# Designing a minibinder for RecX

The target is the regulatory protein RecX from Rikenellaceae.

Target sequence: MEVGRQGKSLSKKEALERLELLCSKREVCISQVEEKLYRWNVDPSERPSIVEFLVGNRYVDDKRFAVAFARDKFRFSKWGPHKIKVHLQAKRIDAEYVAEALQEVELDELPSAVVRELQRKSETVKAKNSYELKMKLVAVGLRKGFAYDLVSRAVDQILEK

Starting binder: EDYFSYERFTEAMEKVMREVAELERERRRRRDDDDDDDDDEDPLSDDERDELIYNYLMRQMRRAERRRERREQ

Backbone model:
Amino acid sequence: MEVGRQGKSLSKKEALERLELLCSKREVCISQVEEKLYRWNVDPSERPSIVEFLVGNRYVDDKRFAVAFARDKFRFSKWGPHKIKVHLQAKRIDAEYVAEALQEVELDELPSAVVRELQRKSETVKAKNSYELKMKLVAVGLRKGFAYDLVSRAVDQILEK
Amino acid sequence: EDYFSYERFTEAMEKVMREVAELERERRRRRDDDDDDDDDEDPLSDDERDELIYNYLMRQMRRAERRRERREQ
Repeated sequence: MEVGRQGKSLSKKEALERLELLCSKREVCISQVEEKLYRWNVDPSERPSIVEFLVGNRYVDDKRFAVAFARDKFRFSKWGPHKIKVHLQAKRIDAEYVAEALQEVELDELPSAVVRELQRKSETVKAKNSYELKMKLVAVGLRKGFAYDLVSRAVDQILEK
Repeated sequence: EDYFSYERFTEAMEKVMREVAELERERRRRRDDDDDDDDDEDPLSDDERDELIYNYLMRQMRRAERRRERREQ
């Protein structure tokens, strides 16, 4: 990585201080730590020991991260399970932790969450006929990460009433 | 005829959305040396992604309709 105009390498100690502070403020996953170490130009030979220290002292825990991420994104960002899954996979979270995190999404609330999000969007989406309106709302639901069947039924419910 | 599965369609759409996002992210990085750290942001705007998904849906629906019409002839 080319460090800005005149970046400098962080020492192991400086990197740990920054990472410990970051971890005190929010959950951080291993891949995010590795990305920070790369961007700070930390000596590659020291990077594994930094990760091992953070994991060993439970500053970093990918399972804990995945569960918190899924809950936060569903609850506050209104993401459906598929969008949460794709983002956790992109952060290189082990598949077993991704599956566990998705079970923490409140599955019995999915139908009402989808209807609520699409109802809100229906007030601003422009379409020339009801078929186009339906398909545009379905696209929104898919973007949010909800399954097609669930989204399609939610749209039918919204447009029927 | 083959059973249409909404689960398989959703999975296919998930793969398409991931591939589009990866290509746009790669294209943006190759064109620009912006070094701002944007860890969790989607590489496409909501409107851009909605349009890509809408166009994909419409293409699939047209293909299915044409397939049905040929069967009825």

All structures and binding effects here are computed estimates that only experiments could confirm.

## Glu14Pro and Asp46Glu

The starting binder is our template, the design to beat. Its Glu14, in the first helix, rests on target Val86, and its Asp46, in the second, forms a salt bridge with target Arg143. What would you anticipate from Glu14Pro with Asp46Glu?

A predicted decline, with no reliable binding pose. Proline may disrupt the helix, and the longer glutamate may misplace its charge.

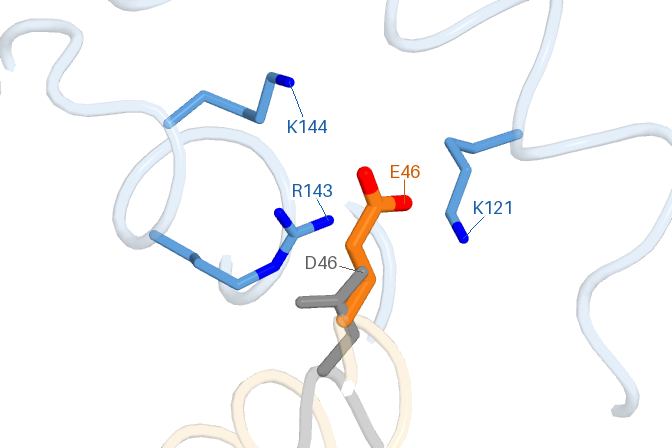
Asp46Glu near target Lys121, Arg143 and Lys144, with the old side chain gray, the new one orange and target residues blue. Here and below, any dashes link polar atoms that lie close in one sampled model; the text follows the consensus of the predictions, so the two can differ.

## Thr10Lys, Asp42Gly, Asp46Gln and Arg49Lys

Binder Thr10 touches target His82, loop residue Asp42 has no steady partner, and Asp46 and Arg49 lie against target Arg143. How do these changes affect predicted affinity?

They probably lower it, and the pose becomes uncertain. Neutral Gln46 cannot form a salt bridge, which is one possible cause.

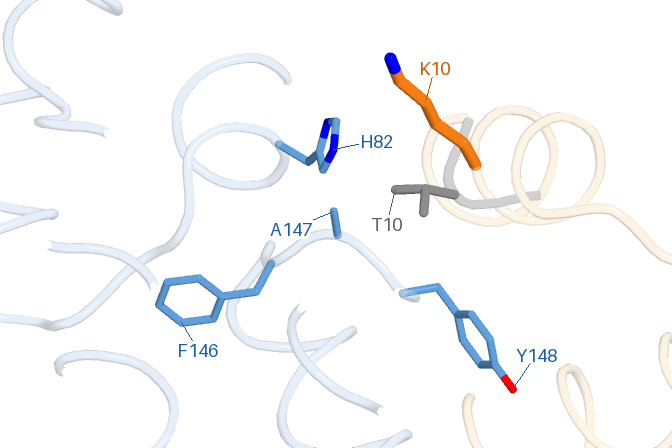
Thr10Lys near target His82, Phe146, Ala147 and Tyr148.

## Asp37Lys and Tyr54Arg

In the binder's loop, Asp37 pairs with target Lys36, while Tyr54 in the second helix covers target Met135 and Lys136. Is this candidate expected to bind less well than the template?

Yes, less well, and without a dependable pose. Both changes put positive charge where a target lysine was close, so repulsion is plausible.

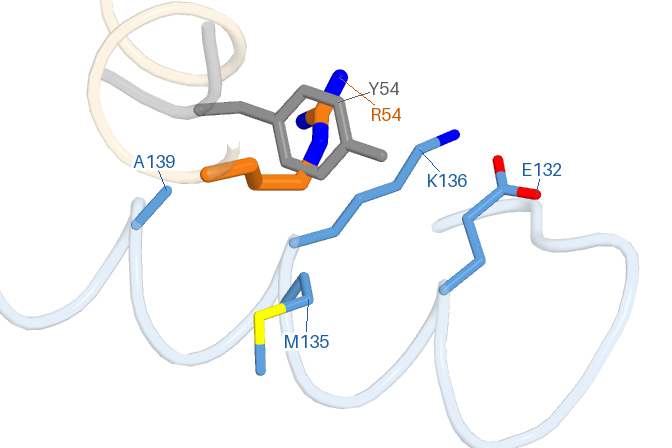
Tyr54Arg near target Glu132, Met135, Lys136 and Ala139.

## Thr10Ile and Asp40Ser

Thr10 contacts target His82, and the loop's Asp40 makes a salt bridge to target Lys91. Do these changes strengthen or weaken the modelled complex?

They do neither, so the template stays. Ile10, branched like threonine, keeps the His82 contact. Ser40 has no steady partner, while binder Met61 gains target Met135. The lost bridge seems dispensable here, or is compensated.

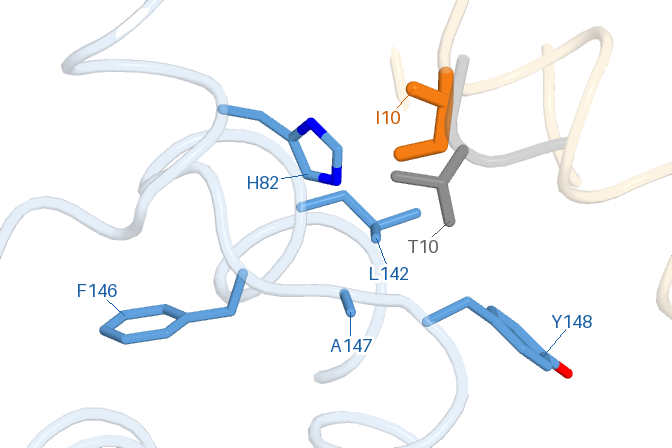
Thr10Ile near target His82, Leu142 and Tyr148.

## Tyr6Pro, Phe9Val, Asp37Glu and Asp50Gln

Tyr6 and Phe9 meet target Tyr148, with Tyr6 also reaching target Asp149. Asp37 pairs with target Lys36, and Asp50 lies on target Val140 and pairs with target Arg143. Can this candidate out-bind the template?

No, it is predicted to roughly tie, and is not kept. Pro6 and Val9 retain their partners, but both salt bridges disappear, and binder Arg49 sits near the like-charged Arg143. The contacts do not explain why this costs so little.

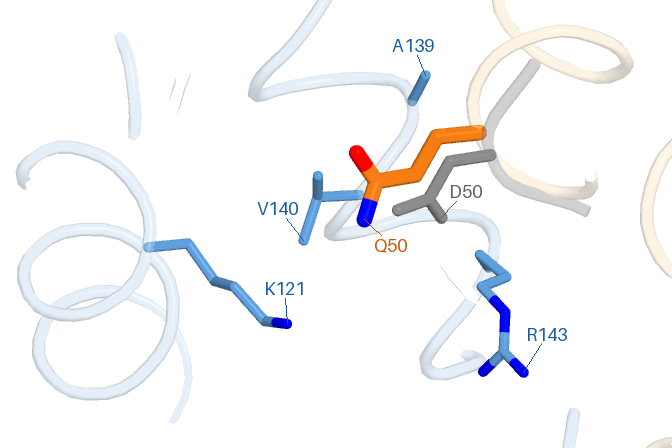
Asp50Gln near target Lys121, Ala139, Val140 and Arg143.

## Tyr6Ile and Tyr54Leu

Tyr6 lies against target Tyr148 and Asp149, and Tyr54 against target Met135 and Lys136. If you made both aliphatic, what would you anticipate?

A decline in predicted binding, with no trustworthy pose. Position 6 has already accepted proline, so suspicion leans toward position 54, where leucine lacks the ring's broad face.

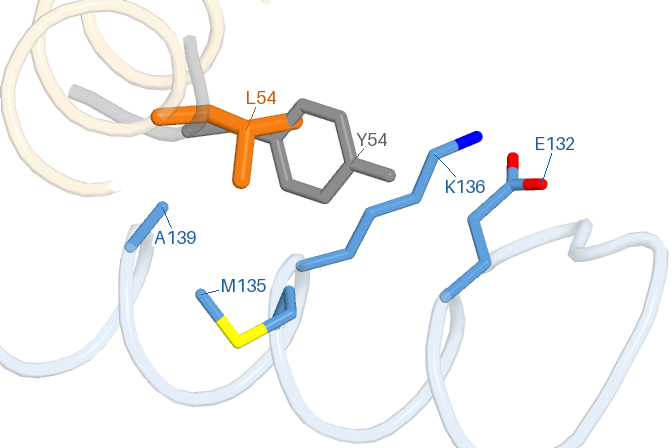
Tyr54Leu near target Glu132, Met135, Lys136 and Ala139.

## Tyr6Pro, Ala21Arg, Asp36Gly and Met61His

Tyr6 touches target Tyr148 and Asp149, Ala21 and Asp36 lack steady partners, and Met61 only grazes target Tyr131 and Tyr148. How do these changes affect affinity?

They probably raise it greatly, according to the prediction, and this candidate becomes the template. The binder shifts: Pro6 keeps Tyr148, Arg21 lies on target Val86, the Gly36 backbone hydrogen-bonds to target Arg26, and His61 packs against and hydrogen-bonds to Tyr131.

Binder Tyr3 and Phe9 gain target Met135 and Val138, respectively, and the Phe4 backbone bonds to Tyr148. Thr10 leaves target His82, while Glu14 and Arg18 leave Val86. Better nonpolar packing and new hydrogen bonds may explain the gain, but no single change can be credited.

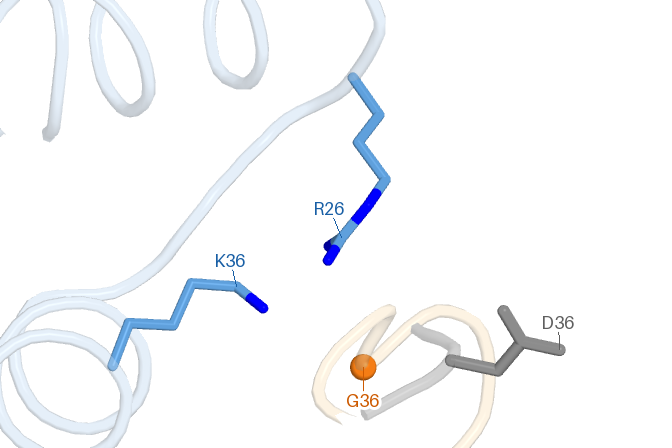
Asp36Gly near target Arg26 and Lys36, with the old binder laid onto the new pose.

## Ala12Gln and His61Tyr

In the new template, Ala12 sits against target Leu142 and His61 hydrogen-bonds to target Tyr131. Is this candidate predicted to bind less well?

Yes, far less well, with no reliable pose. Both replacements are larger, so glutamine may crowd the leucine, or tyrosine may overshoot the hydrogen bond.

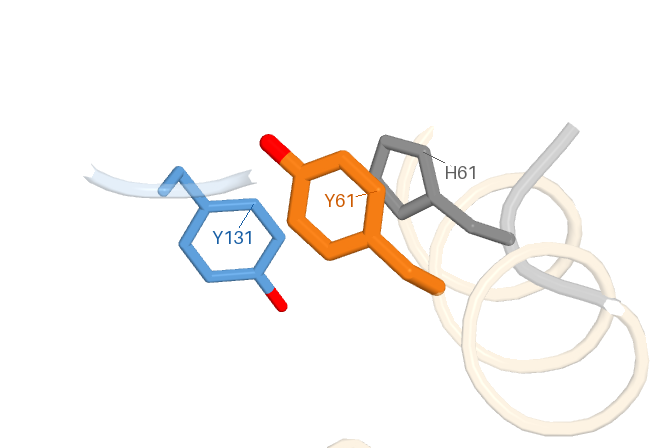
His61Tyr near target Tyr131.

## Arg28Lys, Asp33Glu, Asp50Gln and Tyr54His

Arg28 has a backbone hydrogen bond with target Arg39, which Asp33 brushes. Asp50 now bridges target Lys121 and Arg143, and Tyr54 covers target Glu132, Met135 and Lys136. Do these changes strengthen or weaken the computed complex?

They weaken it greatly, leaving the pose uncertain. Gln50 was tolerated earlier, but here it removes two salt bridges, and histidine offers less surface than tyrosine. Either could contribute.

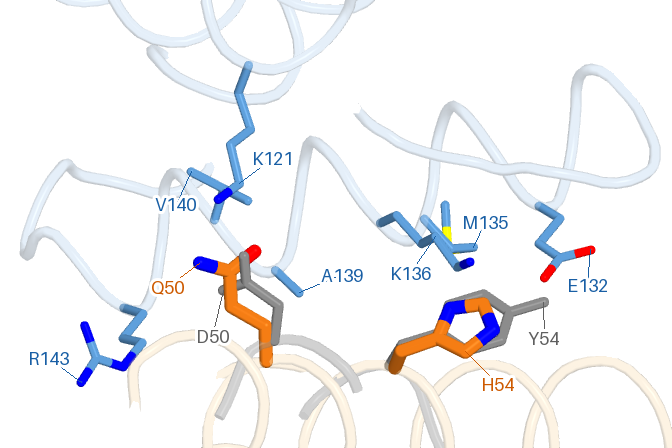
Asp50Gln and Tyr54His near target Lys121, Met135, Lys136 and Arg143.

## Asp39Gln, Asp40Gln, Asp46Trp and Ile53Met

Asp39 skims target Lys91, while Asp40 pairs with target Lys73 and Lys91 and touches target Phe69, Trp79 and His87. Asp46 pairs with target Arg143, and Ile53 packs on target Ala139, Leu142 and Arg143. Can this candidate out-bind the template?

No, it falls short in the prediction. Met53 keeps its partners, but neither glutamine finds one, and Trp46 moves to target Val125, Lys136 and Val140. The binder shifts, losing contacts at Tyr3, Phe4 and Pro6. Removing acids from a basic surface is a likely cost.

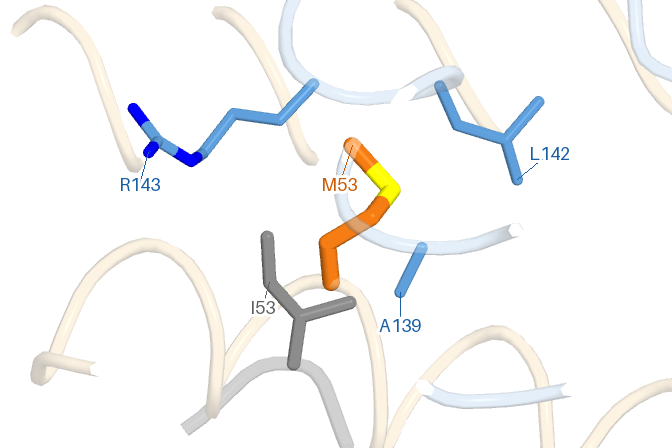
Ile53Met near target Ala139, Leu142 and Arg143.

## Pro6Phe and Asp47Tyr

Pro6 rests on target Tyr148, and Asp47 forms a salt bridge with target Lys121. What would you anticipate from aromatic rings at both positions?

A large predicted decline. In a shifted pose, Phe6 moves to target His82, Tyr47 has no steady partner, and binder Phe9 leaves target Val138. The bulky Phe6 may favor another seating of the helix, and the lost bridge may add to the cost.

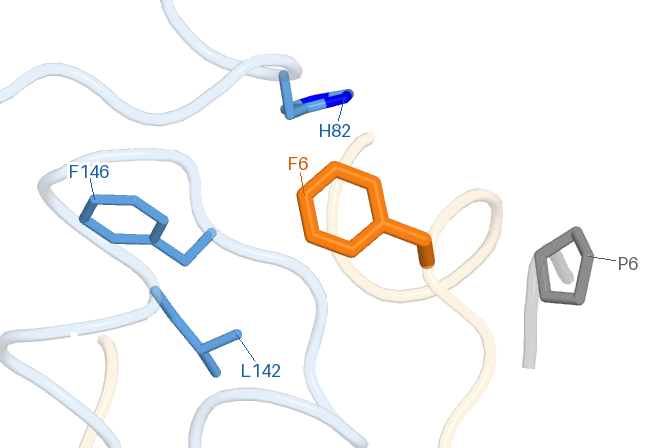
Pro6Phe near target His82, Leu142 and Phe146, with the old binder laid onto the new pose.

## Phe4Met, Met17Gln, Asp34Glu and Asp50Phe

Phe4 packs on target Met135 and Val138, and Met17 on target Lys83 and Val86. Asp34 has a backbone hydrogen bond with target Lys36, and Asp50 bridges target Lys121 and Arg143. How do these changes affect predicted affinity?

They probably lower it sharply, and no convincing pose emerges. Phe50 puts uncharged bulk between two positive groups, while Met4 and Gln17 may weaken nonpolar packing.

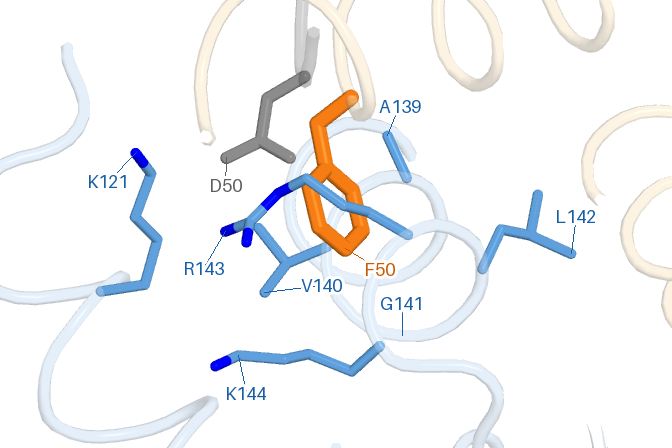
Asp50Phe near target Lys121, Val140 and Arg143, with the candidate laid onto the earlier design's pose.

## Phe9Val and Asp33Glu

Phe9 nestles among target Val138, Leu142, Ala147, Tyr148 and Val151, whereas Asp33 just brushes target Arg39. Is this candidate expected to bind less well?

Yes, less well. Glu33 gains a backbone hydrogen bond with Arg39, but Val9 retains only Tyr148, and the binder shifts. Valine probably underfills this pocket. It may have been tolerated earlier because Phe9 then touched only Tyr148.

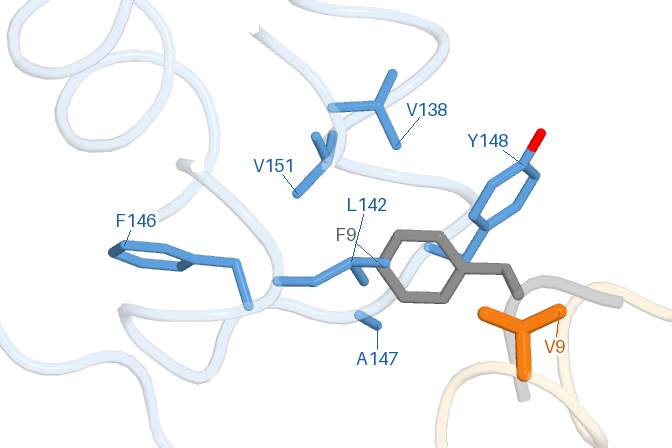
Phe9Val near target Val138, Leu142, Ala147, Tyr148 and Val151.

## Ala12Leu, Met13Ile, Glu24Asp and Asp37Glu

Ala12 and Met13 share target Leu142, and Met13 also reaches target His82 and Gly145. Glu24 touches target His87, while Asp37 grazes target Arg26. Do these changes strengthen or weaken the modelled complex?

They weaken it severely, with no dependable pose. Leucine may be too large at position 12, and branched isoleucine may fit less easily than flexible methionine.

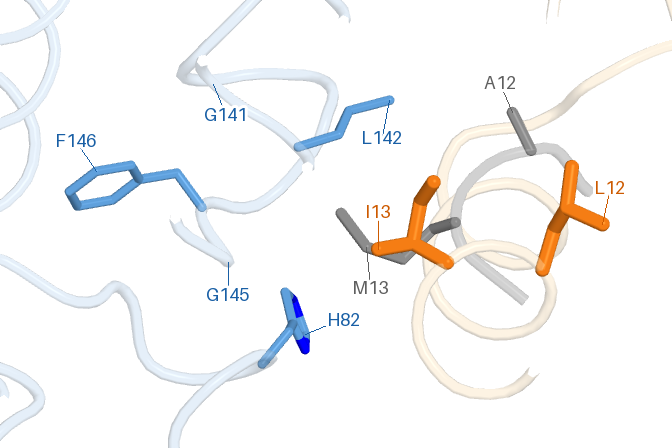
Met13Ile and Ala12Leu near target His82, Leu142 and Gly145.

## Ala12Leu, Val20Ile, Asp46Lys and Asp47Glu

Ala12 touches target Leu142 and Val20 target His87. Asp46 and Asp47 pair with target Arg143 and Lys121, respectively. Can this candidate out-bind the template?

No, it is predicted to fall far short, and its pose is unresolved. Lys46 would turn attraction to Arg143 into repulsion, and position 12 may again be crowded.

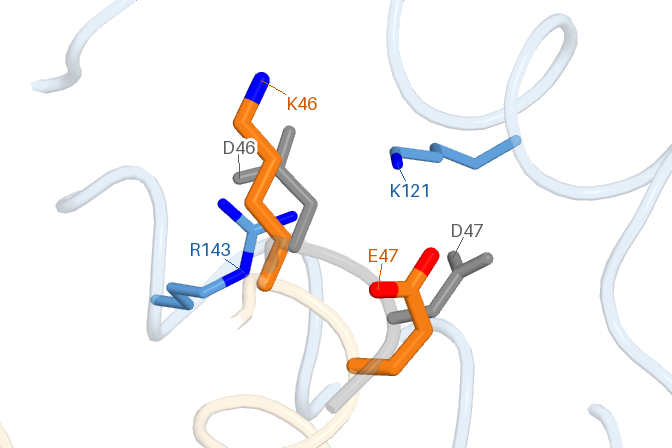
Asp46Lys and Asp47Glu near target Lys121 and Arg143.

## Thr10Asn and Asp35Gly

Thr10 now has no steady partner, and the loop's Asp35 only skims target Arg26 and Lys36. What would you anticipate from these changes?

A predicted improvement, and this candidate becomes the template. Asn10 also lacks a partner, but the Gly35 backbone hydrogen-bonds to Arg26. Binder Asp39 takes over target Phe69 from Asp40, which also leaves target His87. Glycine's flexibility may help the loop settle, though neither change is tested alone.

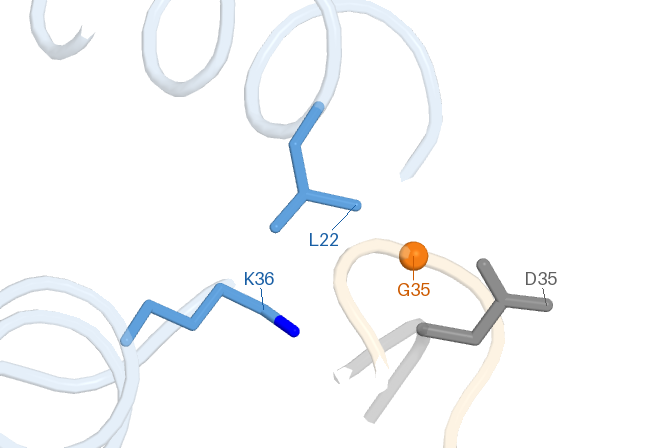
Asp35Gly near target Leu22 and Lys36.

## Met13Phe, Met17Gln, Arg49Phe and Leu57Lys

Met13 touches target His82, Leu142 and Gly145, and Met17 target His82, Lys83 and Val86. Arg49 lies along target Arg143, while Leu57 covers target Val138, Ala139 and Leu142. How do these changes affect predicted affinity?

They probably lower it greatly, with no reliable pose. Lys57 would place a charge on a nonpolar patch, and Phe13 and Gln17 may fit poorly where the methionines lay.

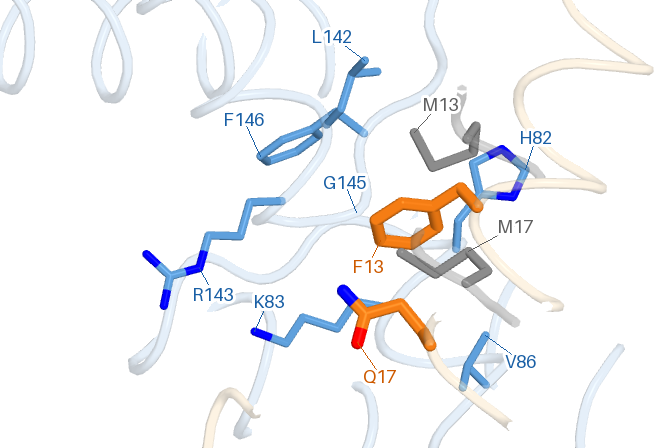
Met13Phe and Met17Gln near target His82, Lys83, Val86 and Leu142.

## Glu24Ser and Asp46Trp

Glu24 lightly touches target His87, Ala90 and Lys91, and Asp46 pairs with target Arg143. Is this candidate predicted to bind less well?

Yes, far less well. Ser24 has no steady partner, and Trp46 turns to target Lys136 and Val140. The binder shifts, taking Phe4 and Phe9 off target Val138. As before, tryptophan's new packing seems a poor trade for the salt bridge.

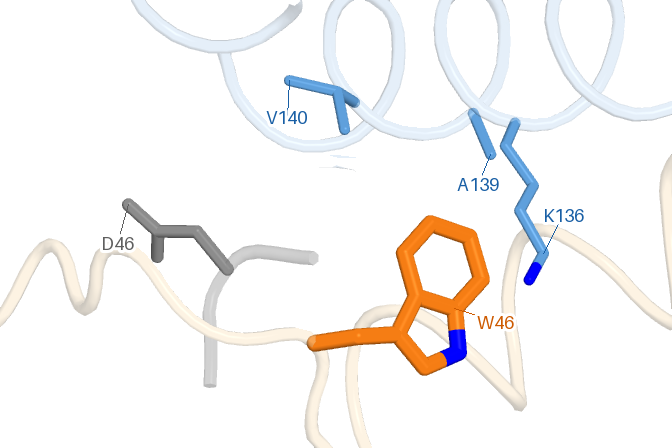
Asp46Trp near target Lys136, Ala139 and Val140, with the old binder laid onto the new pose.

## Phe4Met, Phe9Val, Asp33Leu and Asp50Phe

Phe4 covers target Met135 and Val138, and Phe9 fills the pocket beside target Tyr148. Asp33 grazes target Lys36, and Asp50 bridges target Lys121 and Arg143. Do these changes strengthen or weaken the computed complex?

They weaken it greatly, and no credible pose remains. Losing two packed rings along with the salt bridges probably removes too much support.

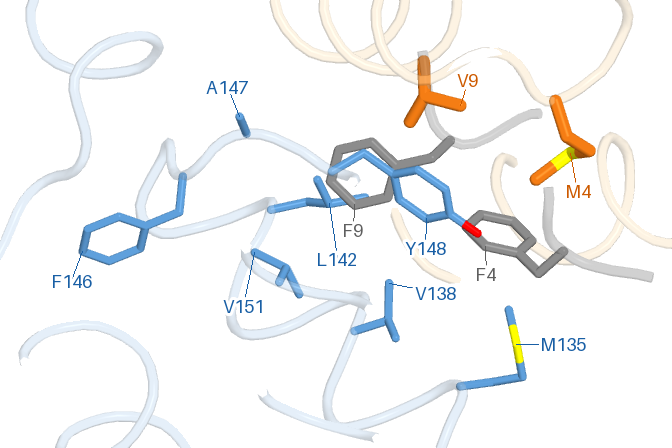
Phe9Val and Phe4Met near target Met135, Val138, Leu142 and Tyr148.

## What RecX wants from a binder

The best design carries Tyr6Pro, Thr10Asn, Ala21Arg, Asp35Gly, Asp36Gly and Met61His. It is predicted to bind far better than the start, with a confidently modelled interface.

Final binder: EDYFSPERFNEAMEKVMREVRELERERRRRRDDDGGDDDDEDPLSDDERDELIYNYLMRQHRRAERRRERREQ

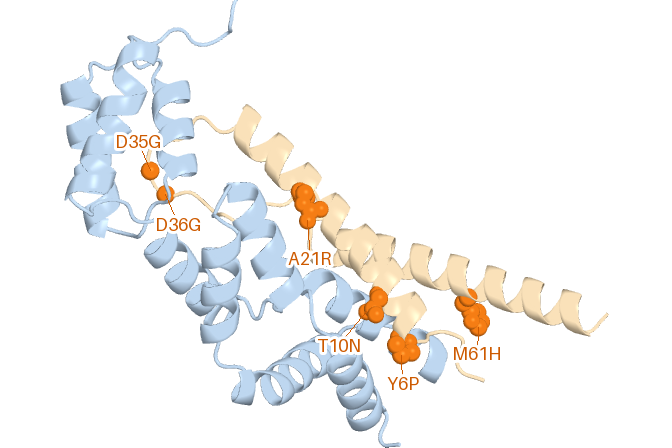
The final complex, with the target pale blue, the binder pale orange and the side chains that differ from the start as orange spheres.

Because the changes came in groups, these preferences are inferences. The predictions favor nonpolar cover for target Met135, Val138, Leu142 and Tyr148, supplied by binder Phe4, Pro6, Phe9, Ala12, Met13, Ile53, Tyr54 and Leu57. Binder Met17, Val20 and Arg21 extend the packing to target Val86, and His61 offers a hydrogen bond to target Tyr131.

They also favor aspartates at binder positions 46, 47 and 50, facing target Lys121 and Arg143, and flexible glycines at 35 and 36 in the loop near target Arg26.

In this pose, the predictions argue against enlarging Ala12, shrinking Phe9 or bringing charge into the nonpolar patch. Above all, they favor keeping Asp46 and Tyr54, since every candidate replacing either is predicted to bind less well.